Sequential mutations in an antibody Fv modelled against a helix-turn-helix protein from Hyphomicrobiales

One glutamate stands out on the surface considered here. It lies on a helix of a helix-turn-helix protein from Hyphomicrobiales, the target of this work, and in the starting antibody model it is approached from both chains: by a lysine, a serine and nonpolar side chains. Helix-turn-helix proteins commonly bind DNA. The antibody is an Fv, a heavy-chain and a light-chain variable domain. Every structure described below is a model, and every statement about binding is a prediction derived from that model, not a laboratory measurement.

The target sequence was: MTTAAQLAQWRDKAGVTPVQMAAAMGISPAIYADLEAGTLPIEPIHGVAAKWALLRIAVETHDGEIAAMDTELLQLVLAASRLIGRLGDTCG

The starting design, heavy chain then light chain, was: VH: EVQLVESGGGLVQPGGSLRLSCAASGFTVYSSKIHWVRQAPGKGLEWVASISHSLGFISYADSVKGRFTISADTSKNTAYLQMNSLRAEDTAVYYCARADLQNEPRGLYPDYWGQGTLVTVSS VL: DIQMTQSPSSLSASVGDRVTITCRASQSIKDKLAWYQQKPGKAPKLLIYSASSLQSGVPSRFSGSRSGTDFTLTISSLQPEDFATYYCQQAKSLTSTFGQGTKVEIK

Modelled complex:
């Protein structure tokens, strides 16, 4: 379960402002500010949006540590990457 | 061959508007990061804006935020810089440049640049 | 924004000299720094990426190094074609920043 403290930590380590993080999550800066402050409950969809934002920021800035901050995201990305790589290894 | 050609520069009065174009060939704007970088006469380089269309990122320098809009038309393989509320300090040669977003690690850095287009903001 | 402080603003040197130009970042940018060369009337040309990697077609007399937030461009033996202005650029953040430039002039 993603927490407000975790959102703040992720944003800080990703090196982005709250406005930039909100944009990457596809939500308004006001909603993001309330999520990070803990005054609006964090729902599962907010956690999904945050992980997607971290992945896109990691790719945009070529900084894999950003995507590696969350173990579930990292393991999913690694697993998906291996499966996608097998498409190029078609066993004819 | 990779090429970028800027156009749309010219003389404009303060408070006016101008739209710059960056026509790209030899690569796709969709999968690239396009930068606008300007250089005032006799001065250094100033990063202005960038767009990574496929990843959905647009960023602006504080000096132009709210006045300039970067965009791309992937069907025309062209990026644009819409400049509104122009000021004398916006007078510069404007370069567009691309980074091959998918190249690791070179994709962070503009490697091909256009020749620039001059914007003069003067009464 | 990450500020890039470049020094010196200009220097005079002779062919064959070893030239050193520095940039300091206002915070950690890891190795996400590039160096560019610009000659009058021309667009900038990428020389060094990732702090120390040489771009294809760039002579080996150019090298880059990093110590923490301090970055150095070195030209080991200056050639006539190296008289130009040099810029660093940080590429760590979603925005980007150039240093102020260093003009290398013939003595």
């Amino acid at each position: 379960m993603t927490t407000a403290a975790q959102l703040a930590q992720w944003r800080d380590k990703a090196g982005v402002t709250p406005v930039q993080m909100a944009a990457a999550m596809g939500i308004s800066p006001a909603i993001y500010a309330d999520l990070e402050a803990g005054t609006l409950p964090i729902e599962p969809i907010h956690g999904v949006a945050a992980k997607w934002a971290l992945l896109r920021i990691a790719v945009e800035t070529h900084d894999g540590e950003i995507a590696a901050m969350d173990t579930e995201l990292l393991q999913l990305v690694l697993a998906a990457s291996r499966l996608i790589g097998r498409l190029g290894d078609t066993c004819g | 061959e990779v090429q970028l050609v800027e156009s749309g520069g010219g003389l404009v009065q303060p408070g006016g508007s101008l739209r710059l174009s960056c026509a790209a060939s030899g690569f796709t704007v969709y999968s690239s990061k396009i930068h606008w970088v300007r250089q005032a006469p006799g001065k250094g380089l100033e990063w202005v804006a960038s767009i990574s269309h496929s990843l959905g990122f647009i960023s602006y320098a504080d000096s132009v935020k709210g006045r300039f809009t970067i965009s791309a038309d992937t069907s025309k393989n062209t990026a644009y810089l819409q400049m509104n509320s122009l000021r004398a300090e916006d007078t510069a040669v404007y370069y567009c440049a691309r980074a091959d977003l998918q190249n690791e690690p070179r994709g962070l850095y503009p490697d091909y640049w256009g020749q620039g287009t001059l914007v003069t903001v003067s009464s | 924004d990450i500020q890039m402080t470049q020094s010196p603003s200009s220097l005079s040197a002779s062919v064959g000299d070893r030239v050193t130009i520095t940039c300091r970042a206002s915070q950690s940018i890891k190795d996400k720094l590039a160096w560019y060369q610009q000659k009058p009337g021309k667009a900038p040309k990428l020389l060094i990426y990732s702090a120390s990697s040489l771009q294809s077609g760039v002579p080996s007399r150019f090298s880059g190094s990093r110590s923490g937030t301090d970055f150095t461009l070195t030209i080991s033996s200056l050639q006539p074609e190296d008289f130009a202005t040099y810029y660093c650029q940080q590429a760590k953040s979603l925005t980007s920043t150039f240093g102020q430039g260093t003009k290398v002039e013939i003595k």

Residues are numbered sequentially along each chain as shown, not by an antibody numbering scheme. The glutamate is target Glu60. In the starting model, heavy-chain Lys33 formed a salt bridge with it and Ser52 a hydrogen bond, while heavy-chain Leu55 and Phe57 and light-chain Leu94 packed against it. Heavy-chain Leu101 and Leu108 lay near target His62, the former bonding to it through its backbone. Light-chain Lys30 formed salt bridges with target Asp63 and Glu65, Lys92 formed another with Asp63, and the Lys32 side chain bonded to the backbone of His62. This starting design was the first reference. Each later design was compared with the reference of the moment, which was replaced only when a design was predicted to be better.

The first design carried heavy-chain Phe57 to Ala. Phe57 sits in CDR-H2, where its ring packed against target Arg56, Ile57 and Glu60. The modelled interaction became much weaker, and the reference was kept. Ala57 made only marginal contact with Arg56 and Glu60, and heavy-chain Leu55 lost its packing on Glu60. The likely reason is size: a methyl group cannot fill the space of a phenyl ring.

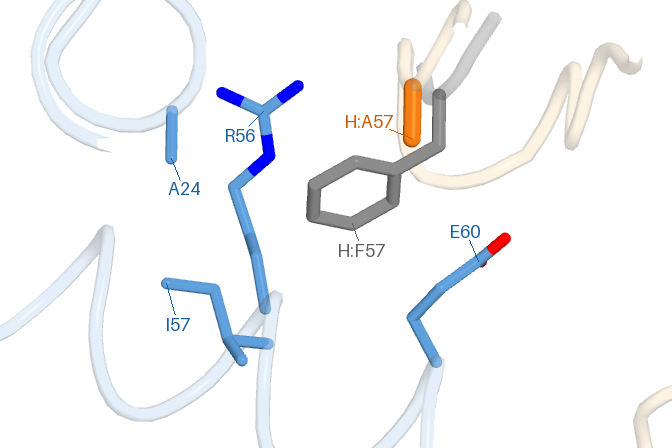
Close-up of heavy-chain Phe57 to Ala, with the old side chain in gray, the new one in orange and target residues Ala24, Arg56, Ile57 and Glu60 in blue. Only one of the repeated predictions is pictured each time, with dashes for its possible hydrogen bonds; the description keeps to bonds found in a majority of the models.

The next design changed heavy-chain Glu104 to Leu. Glu104 lies in CDR-H3 and had only a slight contact with target His62. This design was predicted to bind more weakly than the reference, which stayed in place. Leu104 nevertheless packed more fully on His62, so the contacts do not explain the loss.

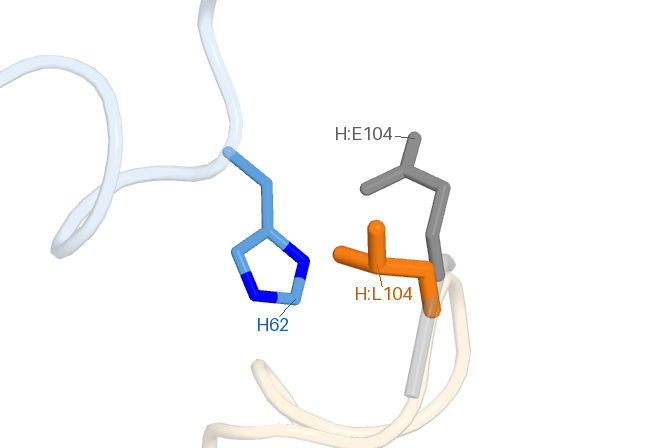
Close-up of heavy-chain Glu104 to Leu, with target residue His62.

Heavy-chain Leu101 to Ile followed, also in CDR-H3. Leu101 had offered a backbone hydrogen bond to target His62. The design was predicted to bind more tightly and became the new reference. Ile101 kept the backbone bond and also packed on Glu60. The two side chains are equal in size and differ in where they branch, so the gain probably reflects a better fit of shape.

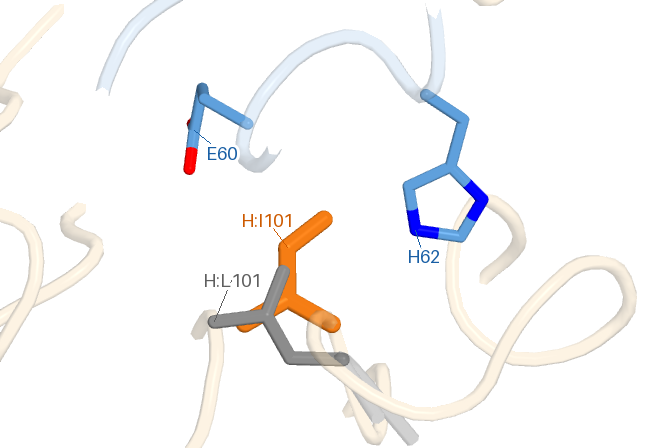
Close-up of heavy-chain Leu101 to Ile, with target residues Glu60 and His62.

With Ile101 in place, heavy-chain Phe57 was changed to Leu. The phenylalanine still packed on target Arg56, Ile57 and Glu60. The modelled interaction got weaker, though not as severely as with alanine, and the mutation was not carried forward. Leu57 packed on Ala24, Arg56 and Glu60 but no longer on Ile57, while the side chain of light-chain Lys32 gained a hydrogen bond to the backbone of Thr61. Leucine is nonpolar but smaller than phenylalanine, which may account for a partial loss.

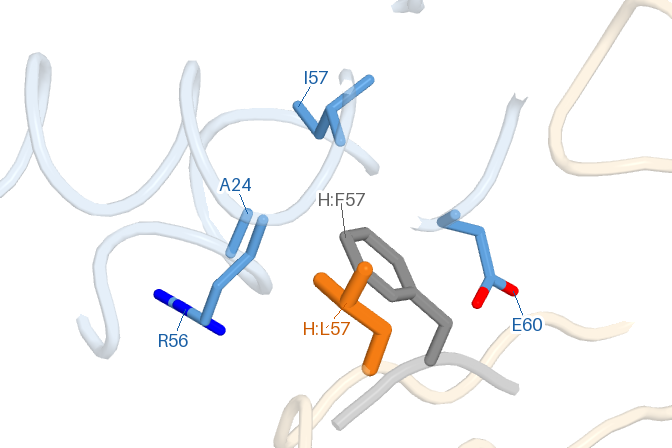
Close-up of heavy-chain Phe57 to Leu, with target residues Ala24, Arg56, Ile57 and Glu60.

Heavy-chain Glu104 was then changed to Pro. In the current reference, Glu104 packed on target His62. Predicted binding was essentially unchanged, and the reference was retained. Pro104 also packed on His62. Elsewhere, the backbone of heavy-chain Ser54 gained a hydrogen bond to Arg56 and heavy-chain Gln102 packed on Val59, while light-chain Leu94 lost its packing on Val16. These gains and losses may have offset one another.

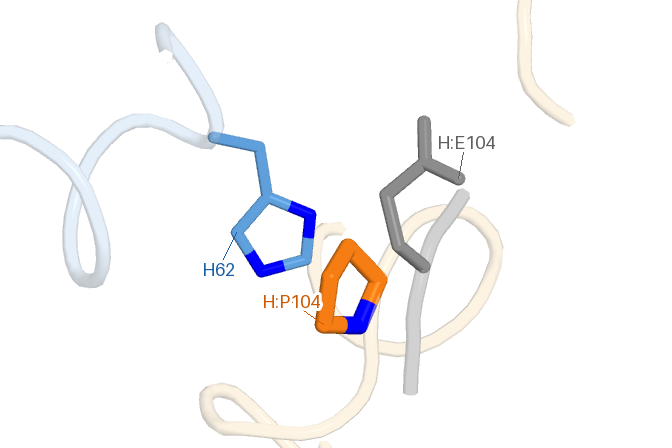
Close-up of heavy-chain Glu104 to Pro, with target residue His62.

The next design placed an acid at the CDR-H2 position already examined, Phe57 to Glu, replacing the ring that packed on target Arg56, Ile57 and Glu60. It was predicted to bind far more weakly, and the reference stood. The model did not settle on a dependable arrangement, so no new contacts can be described. A second negative charge close to Glu60 would be expected to repel it, a plausible cause even with Arg56 nearby.

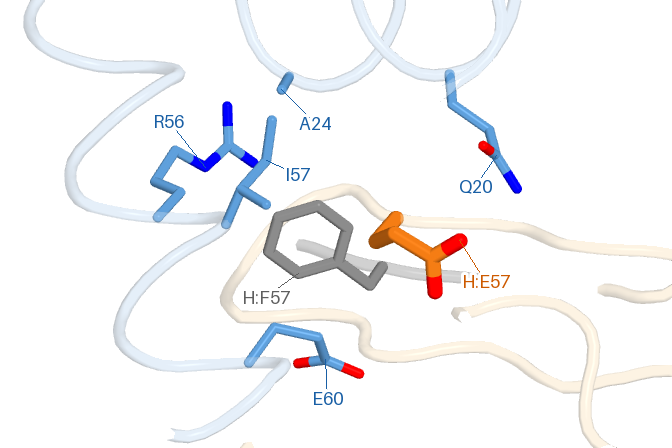
Close-up of heavy-chain Phe57 to Glu, with target residues Gln20, Ala24, Arg56, Ile57 and Glu60.

Phe57 to His was modelled at the same position, exchanging the phenyl ring for a smaller, more polar one. The outcome was again a much weaker modelled interaction, and Phe57 remained in the reference. Yet His57 packed on the same three target residues, Arg56, Ile57 and Glu60, and added a hydrogen bond to Glu60; light-chain Leu94 also came to pack on Thr61. The listed contacts therefore give no account of the loss, and show that an added hydrogen bond need not bring a predicted gain.

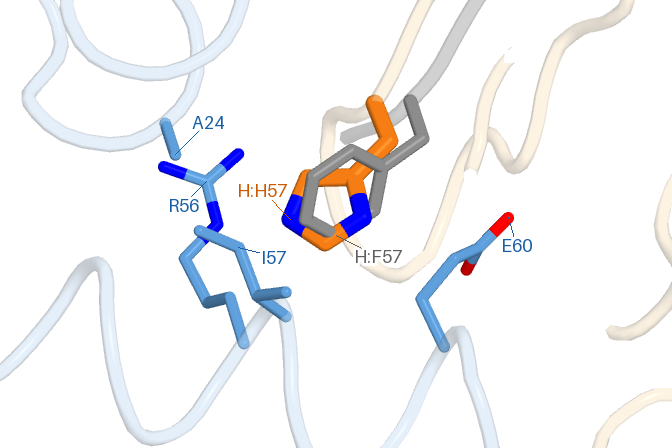
Close-up of heavy-chain Phe57 to His, with target residues Ala24, Arg56, Ile57 and Glu60.

Four mutations were then combined: heavy-chain Glu104 to Asn, and light-chain Lys30 to Ala, Lys32 to Tyr and Lys92 to Arg. Glu104 packed on target His62. Lys30 held salt bridges with Asp63 and Glu65, Lys32 packed on His62 and bonded to its backbone, and Lys92 held a salt bridge with Asp63. The combination was predicted to bind far more weakly, and none of it was kept. No reliable placement emerged, so the new contacts are unknown. Removing two positive charges opposite an acidic patch may have contributed, but the four effects cannot be separated.

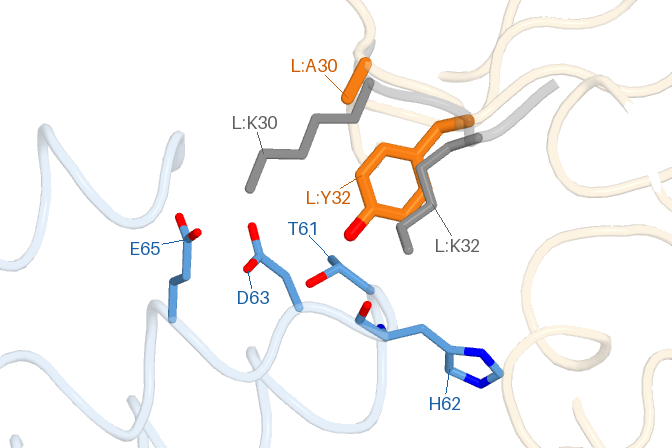
Close-up of light-chain Lys32 to Tyr and Lys30 to Ala, with the variant laid onto the earlier design's pose and target residues Thr61, His62, Asp63 and Glu65.

Another fourfold design joined heavy-chain Leu55 to Gln, Asn103 to His and Gly107 to Gln with light-chain Leu94 to Ser. Leu55 packed on target Val59 and Glu60 and bonded to Arg56 through its backbone; Leu94 packed on Val16, Gln20 and Glu60; Asn103 and Gly107 only grazed His62. The modelled interaction weakened greatly, leaving the reference as it was. Again the model gave no trustworthy interface. Two nonpolar contact residues had become polar, a possible cause, although no single mutation can be blamed.

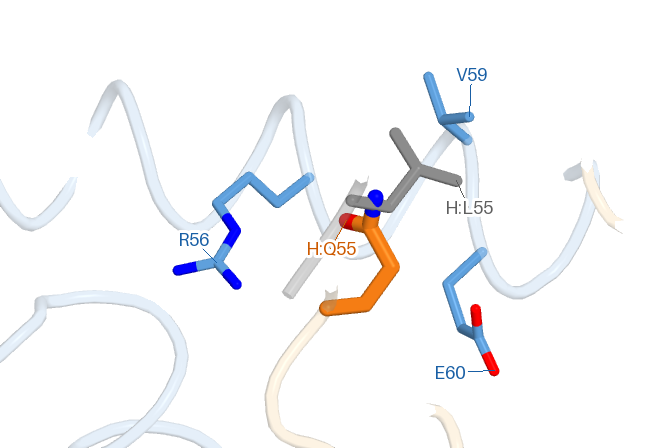
Close-up of heavy-chain Leu55 to Gln, with target residues Arg56, Val59 and Glu60.

Light-chain Ala91 to Tyr was modelled alone. Ala91 belongs to CDR-L3 but made no steady contact with the target. Predicted binding fell sharply, and Ala91 was retained. The interface could not be modelled with confidence. Tyrosine is far bulkier than alanine, so it may have disturbed the surrounding loops, though this cannot be seen directly.

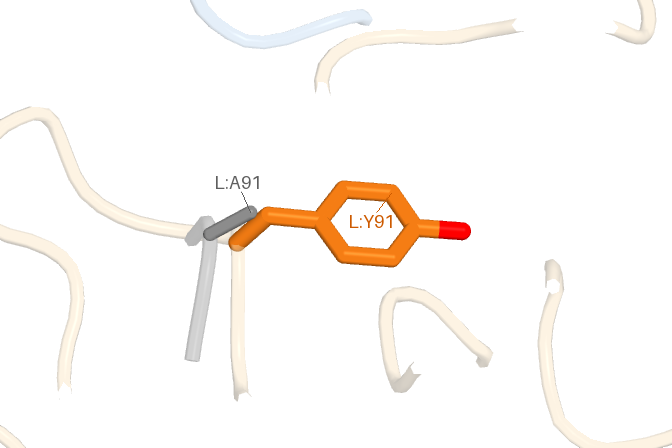
Close-up of light-chain Ala91 to Tyr, with no target residue close enough to be drawn.

The following design combined heavy-chain Phe57 to Leu and Glu104 to Pro with light-chain Ala91 to Leu and Leu94 to Ile. In the reference, Phe57 packed on target Arg56, Ile57 and Glu60, Glu104 on His62, and Leu94 on Val16, Gln20 and Glu60; Ala91 had no steady contact. The combination was predicted to bind more tightly, and all four mutations entered the new reference. Leu57 now packed on Gln20, Ile57 and Glu60, Pro104 on His62, and Ile94 on Glu60 and Thr61, while Leu91 still lacked a steady contact. Heavy-chain Leu55 gained packing on Arg56, and the Ser54 backbone bond to Arg56 and Gln102 packing on Val59, both seen earlier with Pro104 alone, reappeared. Leu57 alone had been unfavorable and Pro104 alone neutral, so the gain may depend on the light-chain changes or on the combination; neither light-chain change was isolated.

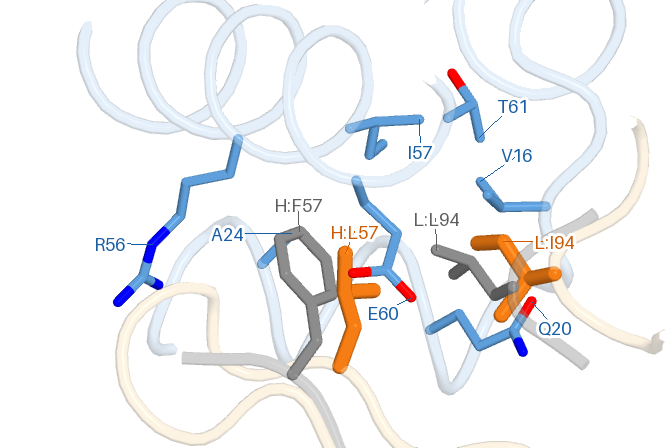
Close-up of heavy-chain Phe57 to Leu and light-chain Leu94 to Ile, with target residues Val16, Gln20, Ala24, Arg56, Ile57, Glu60 and Thr61.

From this reference, heavy-chain Gln102 was changed to Leu. Gln102, in CDR-H3, packed on target Val59. Predicted binding stayed about the same, and Gln102 was kept. Leu102 only brushed Val59, so its more nonpolar character probably brought little because the contact itself was slight.

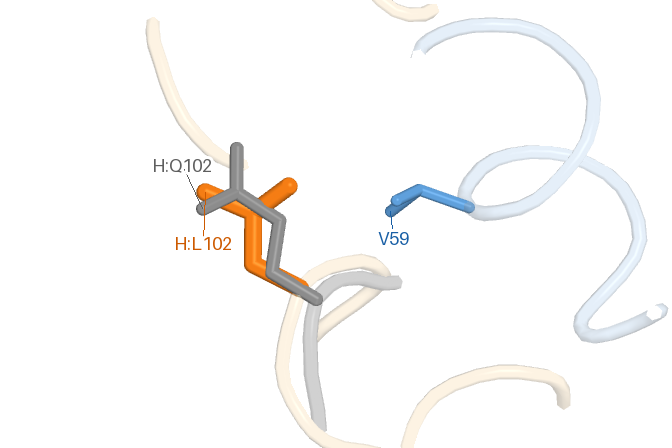
Close-up of heavy-chain Gln102 to Leu, with target residue Val59.

Heavy-chain Ser59 to Lys came next, at the end of CDR-H2 that lies near target Gln20, which Ser59 only just reached. The design was predicted to bind far more weakly, and the reference did not change. Lys59 touched Gln20 no better, and packing was lost elsewhere: heavy-chain Leu57 on Ile57, Gln102 on Val59, and light-chain Ile94 on Glu60. The longer, charged side chain may have disturbed its neighbors.

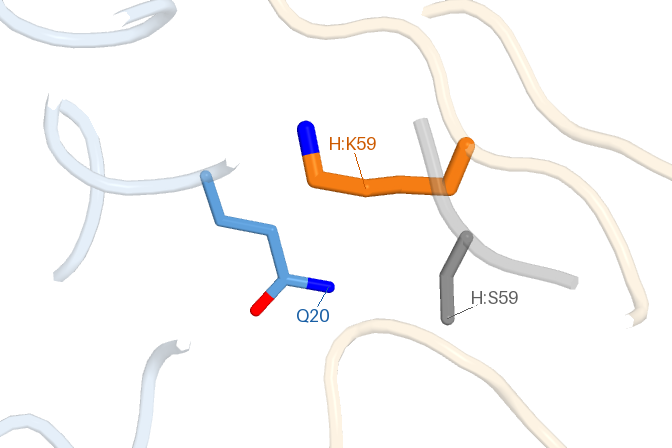
Close-up of heavy-chain Ser59 to Lys, with target residue Gln20.

In the next design, heavy-chain Gly56 became Ala. This CDR-H2 residue had slight contact with target Ala23, Ala24 and Arg56. The modelled interaction got stronger, and Ala56 joined the reference. Its contacts remained slight and involved the same residues, while the Leu55 backbone bond to Arg56 disappeared. The contacts thus leave the improvement unexplained.

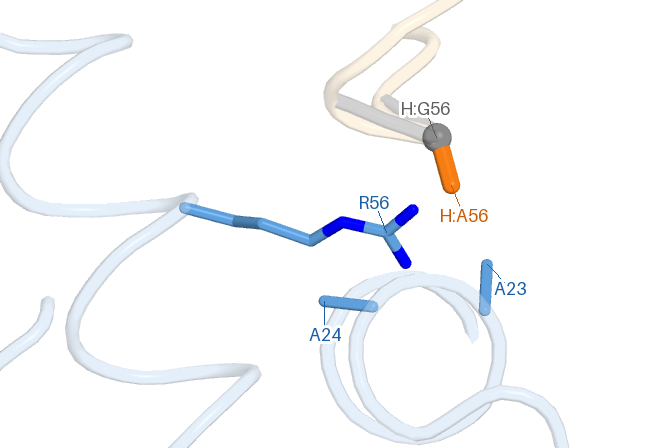
Close-up of heavy-chain Gly56 to Ala, with target residues Ala23, Ala24 and Arg56.

Heavy-chain position 102 was then revisited with Gln102 to Phe, replacing the side chain that packed on target Val59. This design was predicted to bind more tightly and superseded the reference. Phe102 packed on Val59, heavy-chain Ser59 gained a hydrogen bond to Gln20, and light-chain Ile94 lost its packing on Thr61. A large aromatic ring offers more nonpolar surface to valine than glutamine does, which is the probable benefit; the smaller Leu102 had brought none.

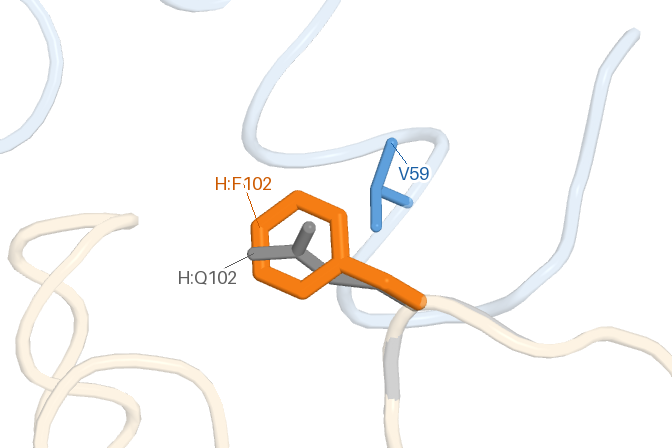
Close-up of heavy-chain Gln102 to Phe, with target residue Val59.

That last design was the overall best, and was predicted to bind far more tightly than the starting design. It carried heavy-chain Ala56, Leu57, Ile101, Phe102 and Pro104, and light-chain Leu91 and Ile94.

The final sequence, heavy chain then light chain, was: VH: EVQLVESGGGLVQPGGSLRLSCAASGFTVYSSKIHWVRQAPGKGLEWVASISHSLALISYADSVKGRFTISADTSKNTAYLQMNSLRAEDTAVYYCARADIFNPPRGLYPDYWGQGTLVTVSS VL: DIQMTQSPSSLSASVGDRVTITCRASQSIKDKLAWYQQKPGKAPKLLIYSASSLQSGVPSRFSGSRSGTDFTLTISSLQPEDFATYYCQQLKSITSTFGQGTKVEIK

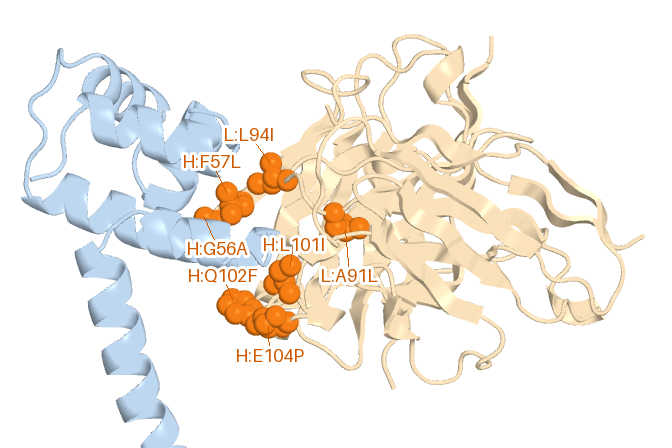
The whole final complex, with the target in pale blue, the binder in pale orange and the side chains that differ from the start as orange spheres.

Taken together, the predictions favor a binder that surrounds target Glu60 with one positive charge, a hydrogen-bonding group and well-fitted nonpolar side chains. Heavy-chain Lys33 and Ser52 filled the first two roles throughout, though neither was varied. Heavy-chain position 57 calls for a sizeable nonpolar residue: alanine, glutamate and histidine were all much weaker in prediction, while leucine was unfavorable alone but acceptable within the successful combination. At position 101, isoleucine was favored over leucine, and at 102, facing Val59, phenylalanine was favored where leucine gave no gain. Alanine was preferred to glycine at 56, and lysine is best avoided at 59. Beside His62, proline was tolerated at 104 and leucine was not favored, despite its packing.

On the light chain, Lys30 suits the acidic pair Asp63 and Glu65, and Lys32 reaches the backbone of His62; keeping both is prudent, although their replacement was modelled only within a group. Tyrosine at position 91 should be avoided. Leucine there and isoleucine at 94 are supported only as parts of a combination, just as the case against polar residues at heavy-chain 55 and light-chain 94 rests on a single grouped design.